Interviewer: How does a nanobody grip a site where greasy helical side chains lie beside an exposed strand and scattered charges? The target is an SCP2 domain-containing protein from Streptomycetaceae.

The target sequence: MSLSSAHVTEAVAAAAEKSPEWRAAGATVRLVLTDLDTEVTLDAEGRPTTEEPAQVLRVSWSDLRDLTAGRRSFLRTVTSKRLSARGPVMQTFAVGQALATLSLDH

The starting nanobody: EVQLLESGGGEVQPGGSLRLSCAASGFTVSGRLMSWYRQAPGKQREWVSTIFSNGNTFYAESVKGRFTISRDNAKNTLYLQMSSLRAEDTAVYYCAKLELKDEGYLTADGLKIYWGQGTLVTVKP

Modelled complex:
């Protein structure tokens, strides 16, 4: 049974909305899920938005799950070529920390 | 040649304080992306704190309010002031310089990390 892109994007948004780290990062983030060929743009409150993102992160859904489960750190996810980002680097680290703390179901 | 040498680690009681130092040579810490990481036995190295060239600081949630990153540009030294220490803070602490080819992109190919040798902090149970 495959996950629908709407289910996945809803799960990410719900987790982000509950995350103080996401809010503290203060960015509009486009998350491109490379293995699912889908994306979601979330504001600093974790809500879907059509605003232009300050941050664009590319990562597979499976690698995002590994990150949120603590199986791989954010830095390791970047250096192993599993995640890349476009945007001011200070903000990218804050977003990456927030991503790592999201509570996502497998 | 970039070199980073940590010092200030040691044993401390719960609730105690330590100040870690990272002496840098081969570059100036001013204007650079500098971080502290730590690695507890059997765990992955985890991010602790970062200071940017403009002085903005960021902290892992687990240390926020207890640790303070700072630097002394005249001494070319990065600091981590640790207070209210807990057993879970026991780890080898590493100073790191993070170098990016382009400050608008974070990619494996565009990121070079210079690690120090580490200094051990032990918080007694």
């Amino acid at each position: 049974m495959s996950l629908s892109s709407a289910h996945v994007t809803e799960a990410v948004a719900a987790a982000a909305e509950k995350s103080p780290e996401w809010r503290a990062a203060g960015a509009t983030v486009r998350l491109v899920l490379t293995d699912l060929d889908t994306e979601v743009t979330l504001d600093a409150e974790g809500r879907p938005t059509t605003e232009e993102p300050a941050q664009v992160l590319r990562v597979s859904w499976s690698d995002l799950r590994d990150l949120t489960a603590g199986r791989r750190s954010f830095l390791r996810t970047v250096t192993s070529k599993r995640l890349s980002a476009r945007g001011p680097v200070m903000q990218t680290f804050a977003v990456g920390q927030a991503l790592a703390t999201l509570s996502l179901d497998h | 040649e970039v070199q980073l040498l940590e010092s200030g680690g040691g044993e401390v009681q719960p609730g105690g304080s330590l100040r870690l130092s990272c002496a840098a040579s081969g570059f100036t810490v001013s204007g650079r992306l500098m971080s502290w990481y730590r690695q507890a036995p059997g765990k992955q190295r985890e991010w602790v704190s970062t200071i940017f060239s403009n002085g903005n600081t960021f902290y892992a949630e687990s240390v926020k309010g207890r640790f303070t990153i700072s630097r002394d540009n005249a001494k070319n030294t990065l600091y981590l002031q640790m207070s209210s220490l807990r057993a879970e803070d026991t780890a080898v602490y590493y100073c790191a310089k993070l170098e990016l080819k382009d400050e608008g992109y974070l990619t494996a190919d565009g990121l070079k990390i210079y690690w120090g040798q580490g200094t051990l902090v032990t918080v007694k149970p």

Designer: It has to cover nonpolar surface while keeping polar groups satisfied. All structures and binding outcomes here are computed, not measured. Numbering runs sequentially along each chain, without an antibody scheme, and each variant is compared with the baseline, the best design so far.

Interviewer: Take isoleucine in place of Leu33, and glutamate in place of both Tyr105 and Leu106. The originals touch, respectively, target Phe93, Arg86, and a pocket of Phe74, Val78, Thr92 and Phe93. True or false: binding weakens.

Designer: True, predicted binding falls sharply, and no reliable pose emerges. Burying charge in that pocket may be responsible, but the mutations aren't separated.

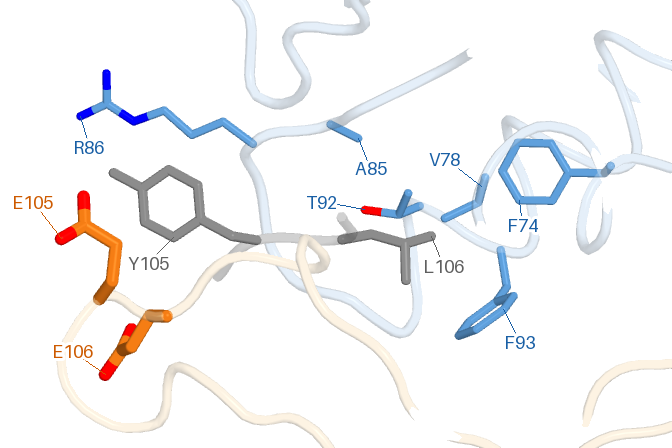
Glutamates in place of Tyr105 and Leu106, overlaid on the earlier pose near target Phe74, Arg86 and Phe93, with old side chains gray, new ones orange and target residues blue. Only one of the repeated predictions is pictured each time, with dashes for its possible hydrogen bonds; the description keeps to bonds found in a majority of the models.

Interviewer: Is aspartate in place of Leu106, with phenylalanine in place of Ala108, bad news? The leucine fills that pocket, and the alanine rests on target Thr79 and Lys81.

Designer: Yes, modelled binding suffers badly, again without a trustworthy pose. I suspect the buried charge, though the added ring could contribute.

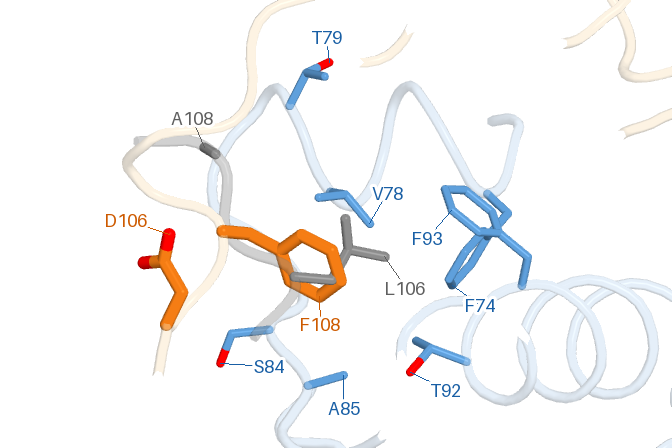
Aspartate in place of Leu106 and phenylalanine in place of Ala108, overlaid on the earlier pose near target Val78, Thr79 and Phe93.

Interviewer: Tell me if glutamine in place of Gly104, which hydrogen-bonds to target Gly87, compromises binding.

Designer: No, predicted binding is intact. The bond persists, presumably because it joins two backbones and needs no particular side chain. A tie leaves the baseline unchanged.

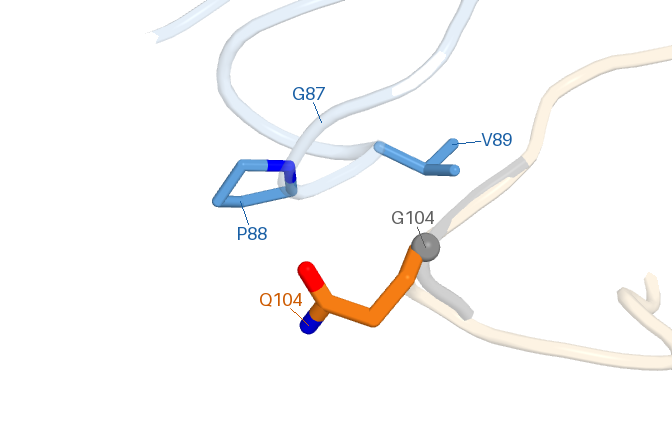
Glutamine in place of Gly104, beside target Gly87, Pro88 and Val89.

Interviewer: True or false: glutamate in place of Tyr105 alone, where the ring lies against target Arg86, weakens binding.

Designer: False, it's expected to bind about as well. Glutamate only grazes Arg86, and contacts elsewhere reshuffle, so the ring seems dispensable.

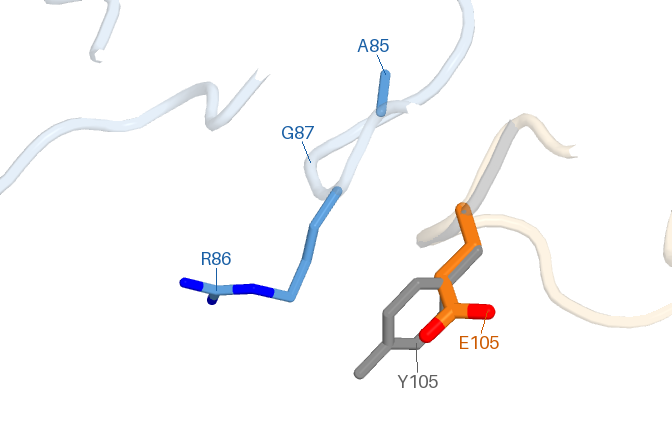
Glutamate in place of Tyr105, near target Ala85, Arg86 and Gly87.

Interviewer: In CDR2, is tryptophan in place of Phe52, which covers target Val89 and Met90, bad news?

Designer: No, the prediction is neutral. Tryptophan keeps both contacts and CDR3 packs a little more, but the larger ring apparently adds little.

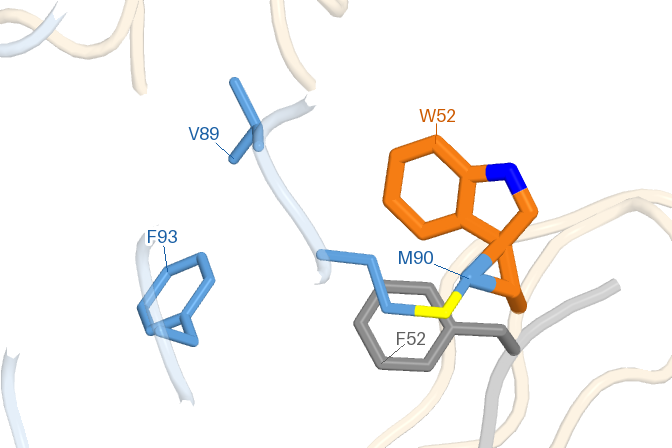
Tryptophan in place of Phe52, near target Val89, Met90 and Phe93.

Interviewer: Tell me if phenylalanine in place of Leu98, with tyrosine in place of Leu111, compromises binding. Leu98 meets target Phe93, while Leu111 brushes target Leu75, Val78 and Thr79.

Designer: Yes, computed binding is severely compromised, with no dependable pose. Either larger side chain might disturb how CDR3 sits.

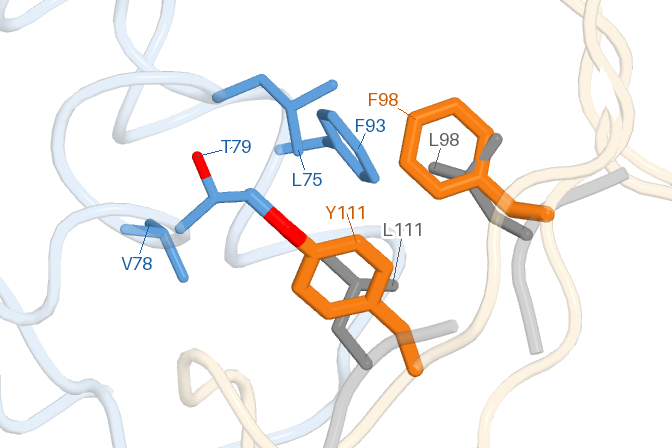
Phenylalanine in place of Leu98 and tyrosine in place of Leu111, near target Leu75, Thr79 and Phe93.

Interviewer: True or false: lysine in place of the pocket residue Leu106, by itself, weakens binding.

Designer: True, the predicted loss is large, and the pose is uncertain. This isolates position 106 and suggests that the pocket wants a fitted nonpolar group, as the acidic variants hint.

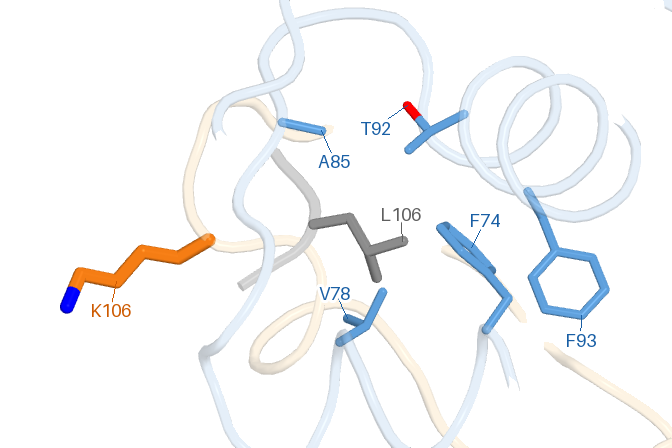
Lysine in place of Leu106, among target Phe74, Val78, Thr92 and Phe93.

Interviewer: Back over target Val89 and Met90, is proline in place of Phe52 bad news?

Designer: No, modelled binding stays about level. Proline keeps only the Met90 contact, so an aromatic ring seems optional here. The starting design remains the baseline.

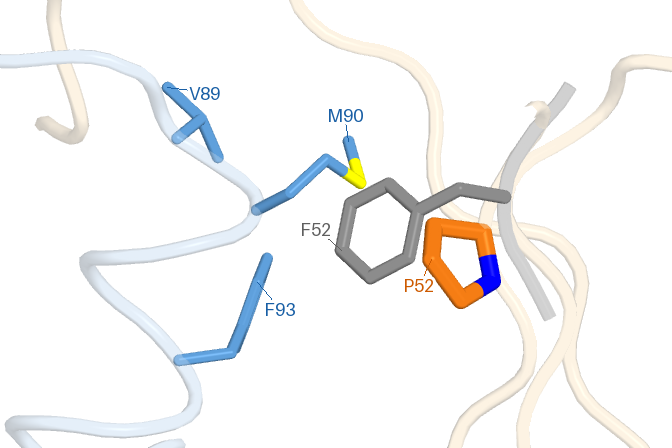
Proline in place of Phe52, near target Val89, Met90 and Phe93.

Interviewer: Tell me if glycine in place of Asn56, which leans on target Met90, compromises binding.

Designer: It doesn't; it strengthens predicted binding and joins the baseline. Glycine hardly reaches Met90, but binder Thr50 and Phe58 gain target Phe93, and binder Trp47 gains target Leu75. Binder Tyr37, Gln44 and Leu98 lose contacts. Perhaps glycine lets CDR2 settle differently.

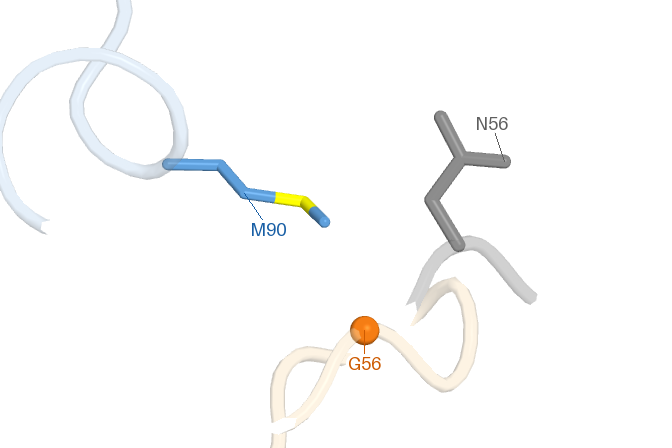
Glycine in place of Asn56, beside target Met90.

Interviewer: Now take leucine in place of that Gly56, plus lysine in place of Leu100, which touches target Val89. True or false: binding weakens.

Designer: True, it's predicted to bind far less well. The pose shifts: Leu56 reaches target Ala24 and Lys100 still meets Val89, but binder Trp47 and Thr50 lose their new contacts. Either bulk or charge could be responsible.

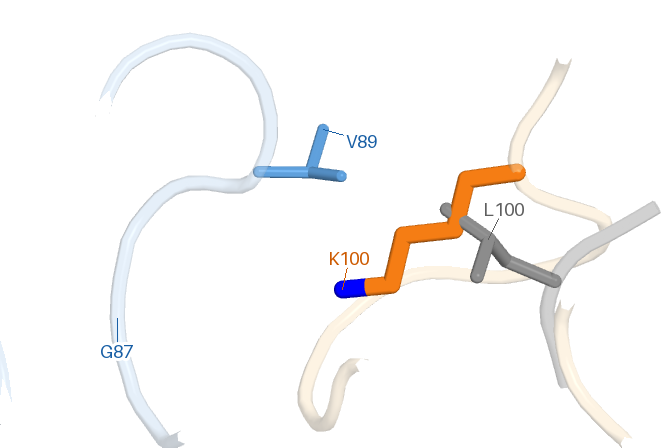
Lysine in place of Leu100, near target Gly87 and Val89.

Interviewer: Is valine in place of Thr107, with lysine in place of Asp109, bad news? The threonine sits against target Ser84, and the aspartate forms a salt bridge with target Lys81.

Designer: Yes, computed binding suffers greatly. Valine only skims the surface, and Lys109 finds no stable partner. Swapping attraction for like charges plausibly hurts, though valine may share the blame.

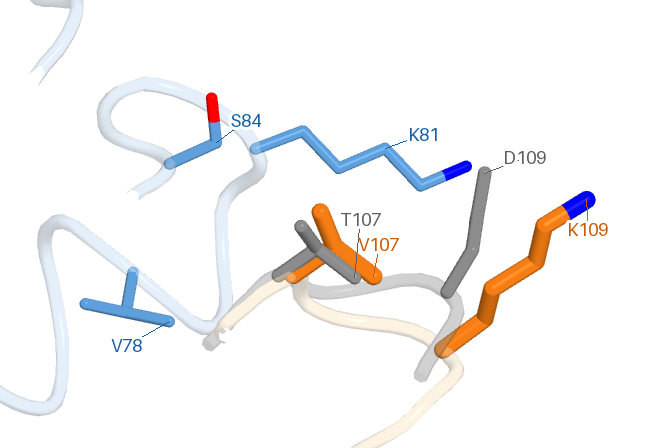
Valine in place of Thr107 and lysine in place of Asp109, near target Lys81 and Ser84.

Interviewer: Tell me if aspartate in place of Thr107 alone, against target Ser84, compromises binding.

Designer: Yes, predicted binding drops. Aspartate keeps that contact, but binder Trp47 and Thr50 come off target Leu75 and Phe93 while other contacts form. The charge may nudge the binder into a poorer fit.

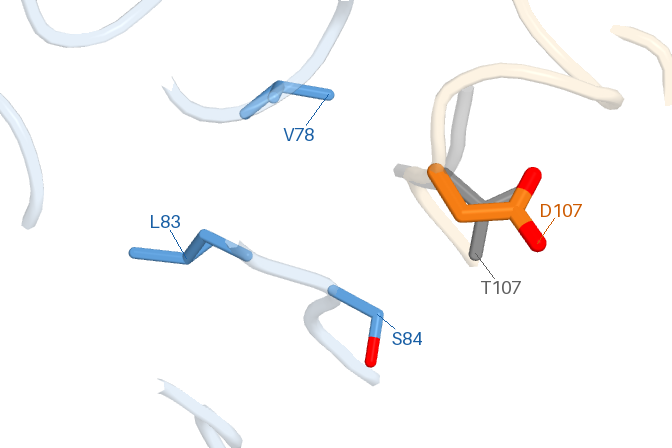
Aspartate in place of Thr107, near target Val78, Leu83 and Ser84.

Interviewer: True or false: tyrosine in place of Leu111 alone, which now just brushes target Leu75 and Thr79, weakens binding.

Designer: True, modelled binding is much weaker. Tyrosine presses against Thr79, but binder Asp109 loses its salt bridge and binder Leu106 loses target Val89. The ring seems to gain contact at the loop's expense.

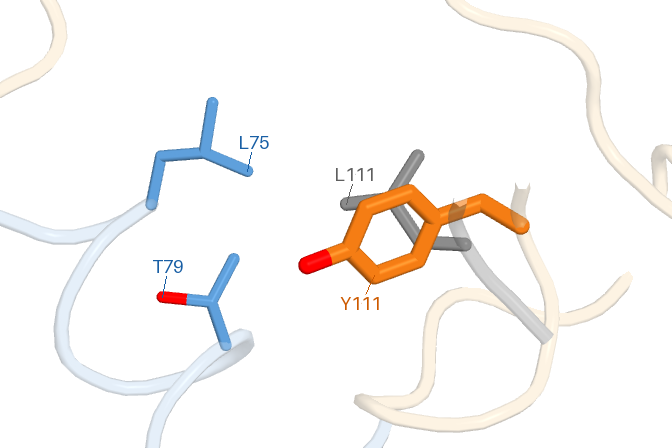
Tyrosine in place of Leu111, beside target Leu75 and Thr79.

Interviewer: Is tryptophan in place of Glu103, with alanine in place of Tyr105, bad news? The glutamate's backbone bonds to that of target Val89, and the tyrosine lies on target Arg86.

Designer: No, good news: predicted binding rises, and both mutations enter the baseline. The backbone bond stays, while alanine scarcely reaches Arg86. These contacts don't explain the gain, and neither mutation can take sole credit.

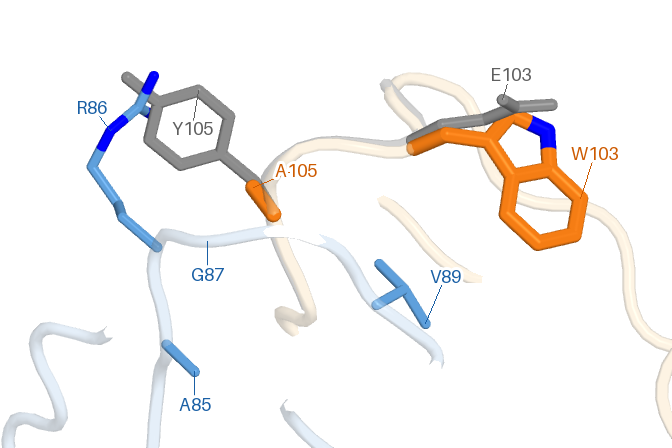
Tryptophan in place of Glu103 and alanine in place of Tyr105, near target Arg86 and Val89.

Interviewer: Consider isoleucine in place of Leu33, asparagine in place of Gly104 and phenylalanine in place of Leu106. Leu33 now lacks a steady contact, Gly104 bonds to target Gly87, and Leu106 fills the pocket. Tell me if this compromises binding.

Designer: Yes, heavily, in the prediction. Yet the backbone bonds survive, and phenylalanine keeps the pocket contacts and adds target Leu75. The ring may be too bulky, but the contacts don't establish that.

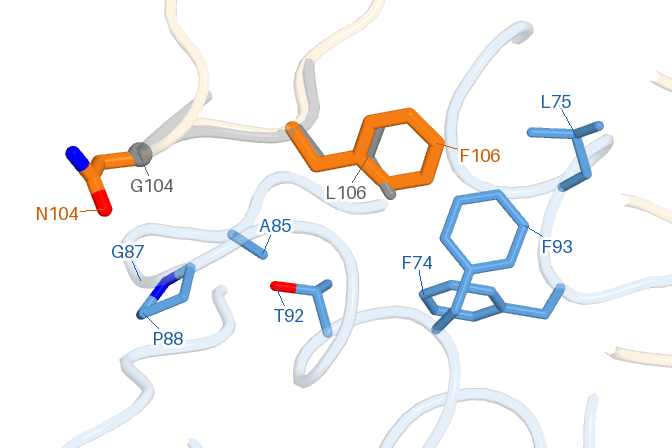
Asparagine in place of Gly104 and phenylalanine in place of Leu106, near target Phe74, Gly87 and Phe93.

Interviewer: Take serine in place of Arg32, asparagine in place of Gly104 and tyrosine in place of Ala105. Arg32 has no lasting target contact, Gly104 bonds to target Gly87, and Ala105 grazes target Arg86. True or false: binding weakens.

Designer: False, it's predicted to bind better and becomes the baseline. Tyrosine regains Arg86, asparagine keeps the backbone bond, and serine stays unengaged. Restored packing may help, though nothing is isolated. Asparagine's presence here makes it a less likely culprit in the previous variant.

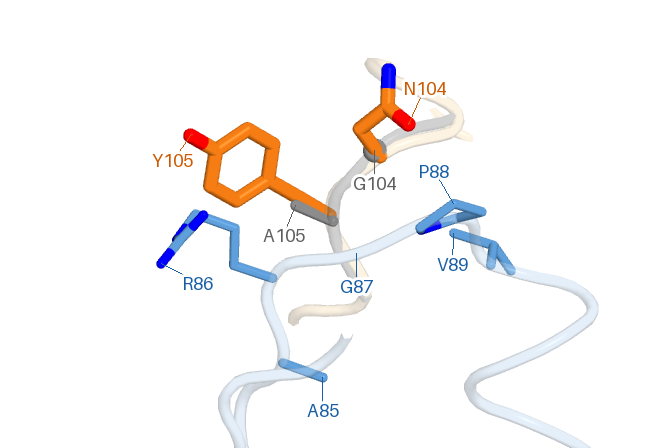
Asparagine in place of Gly104 and tyrosine in place of Ala105, near target Arg86 and Gly87.

Interviewer: What about tyrosine in place of Phe58, alanine in place of Tyr59 and asparagine in place of Asp109? Phe58 covers target Met90, Phe93 and Ala94, Tyr59's backbone bonds to target Gln97, and Asp109 pairs with target Lys81. Bad news?

Designer: Yes, expected binding suffers severely. Position 58 loses Phe93, the hydrogen bond and salt bridge vanish, and binder Trp47 leaves target Leu75 and Phe93. Several losses probably add up.

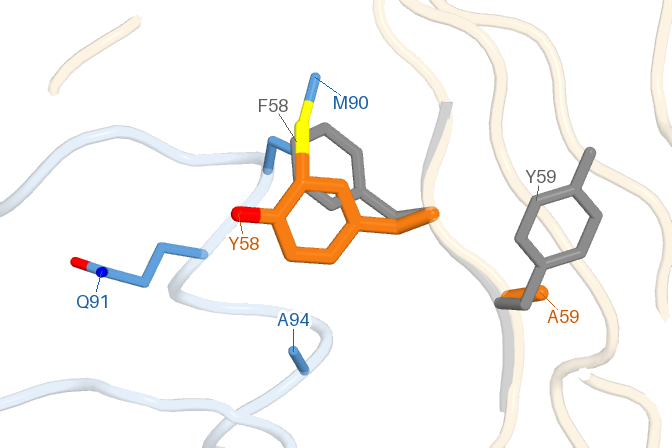
Tyrosine in place of Phe58 and alanine in place of Tyr59, with the old binder overlaid on the new pose near target Met90, Gln91 and Ala94.

Interviewer: Which design comes out best overall?

Designer: The one with serine in place of Arg32, glycine in place of Asn56, tryptophan in place of Glu103 and asparagine in place of Gly104. It's predicted to bind far better than the start, with a confidently modelled interface.

Its sequence: EVQLLESGGGEVQPGGSLRLSCAASGFTVSGSLMSWYRQAPGKQREWVSTIFSNGGTFYAESVKGRFTISRDNAKNTLYLQMSSLRAEDTAVYYCAKLELKDWNYLTADGLKIYWGQGTLVTVKP

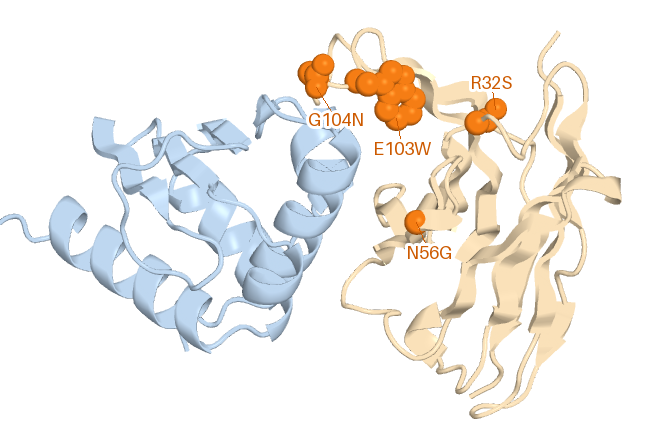
The whole final complex, with the target pale blue, the binder pale orange and side chains that differ from the start as orange spheres.

Interviewer: So what does this target want from a binder?

Designer: The predictions favor a CDR3 whose backbone at 103, 104 and 106 pairs with target Val89, Gly87 and Ala85. Side chains can vary from 103 to 105, but leucine is preferred at 106 for the nonpolar pocket. Nearby, they favor threonine at 107, leucine at 111 and probably aspartate at 109, facing target Lys81. Binder Trp47, Thr50, Phe52 and Phe58 cover the greasy patch of target Leu75, Met90 and Phe93, with glycine favored at 56 and latitude at 52.

Avoid charge at 106, aspartate at 107 and tyrosine at 111. Phenylalanine at 106 and losing the acid at 109 also look risky, though both appear only alongside other mutations.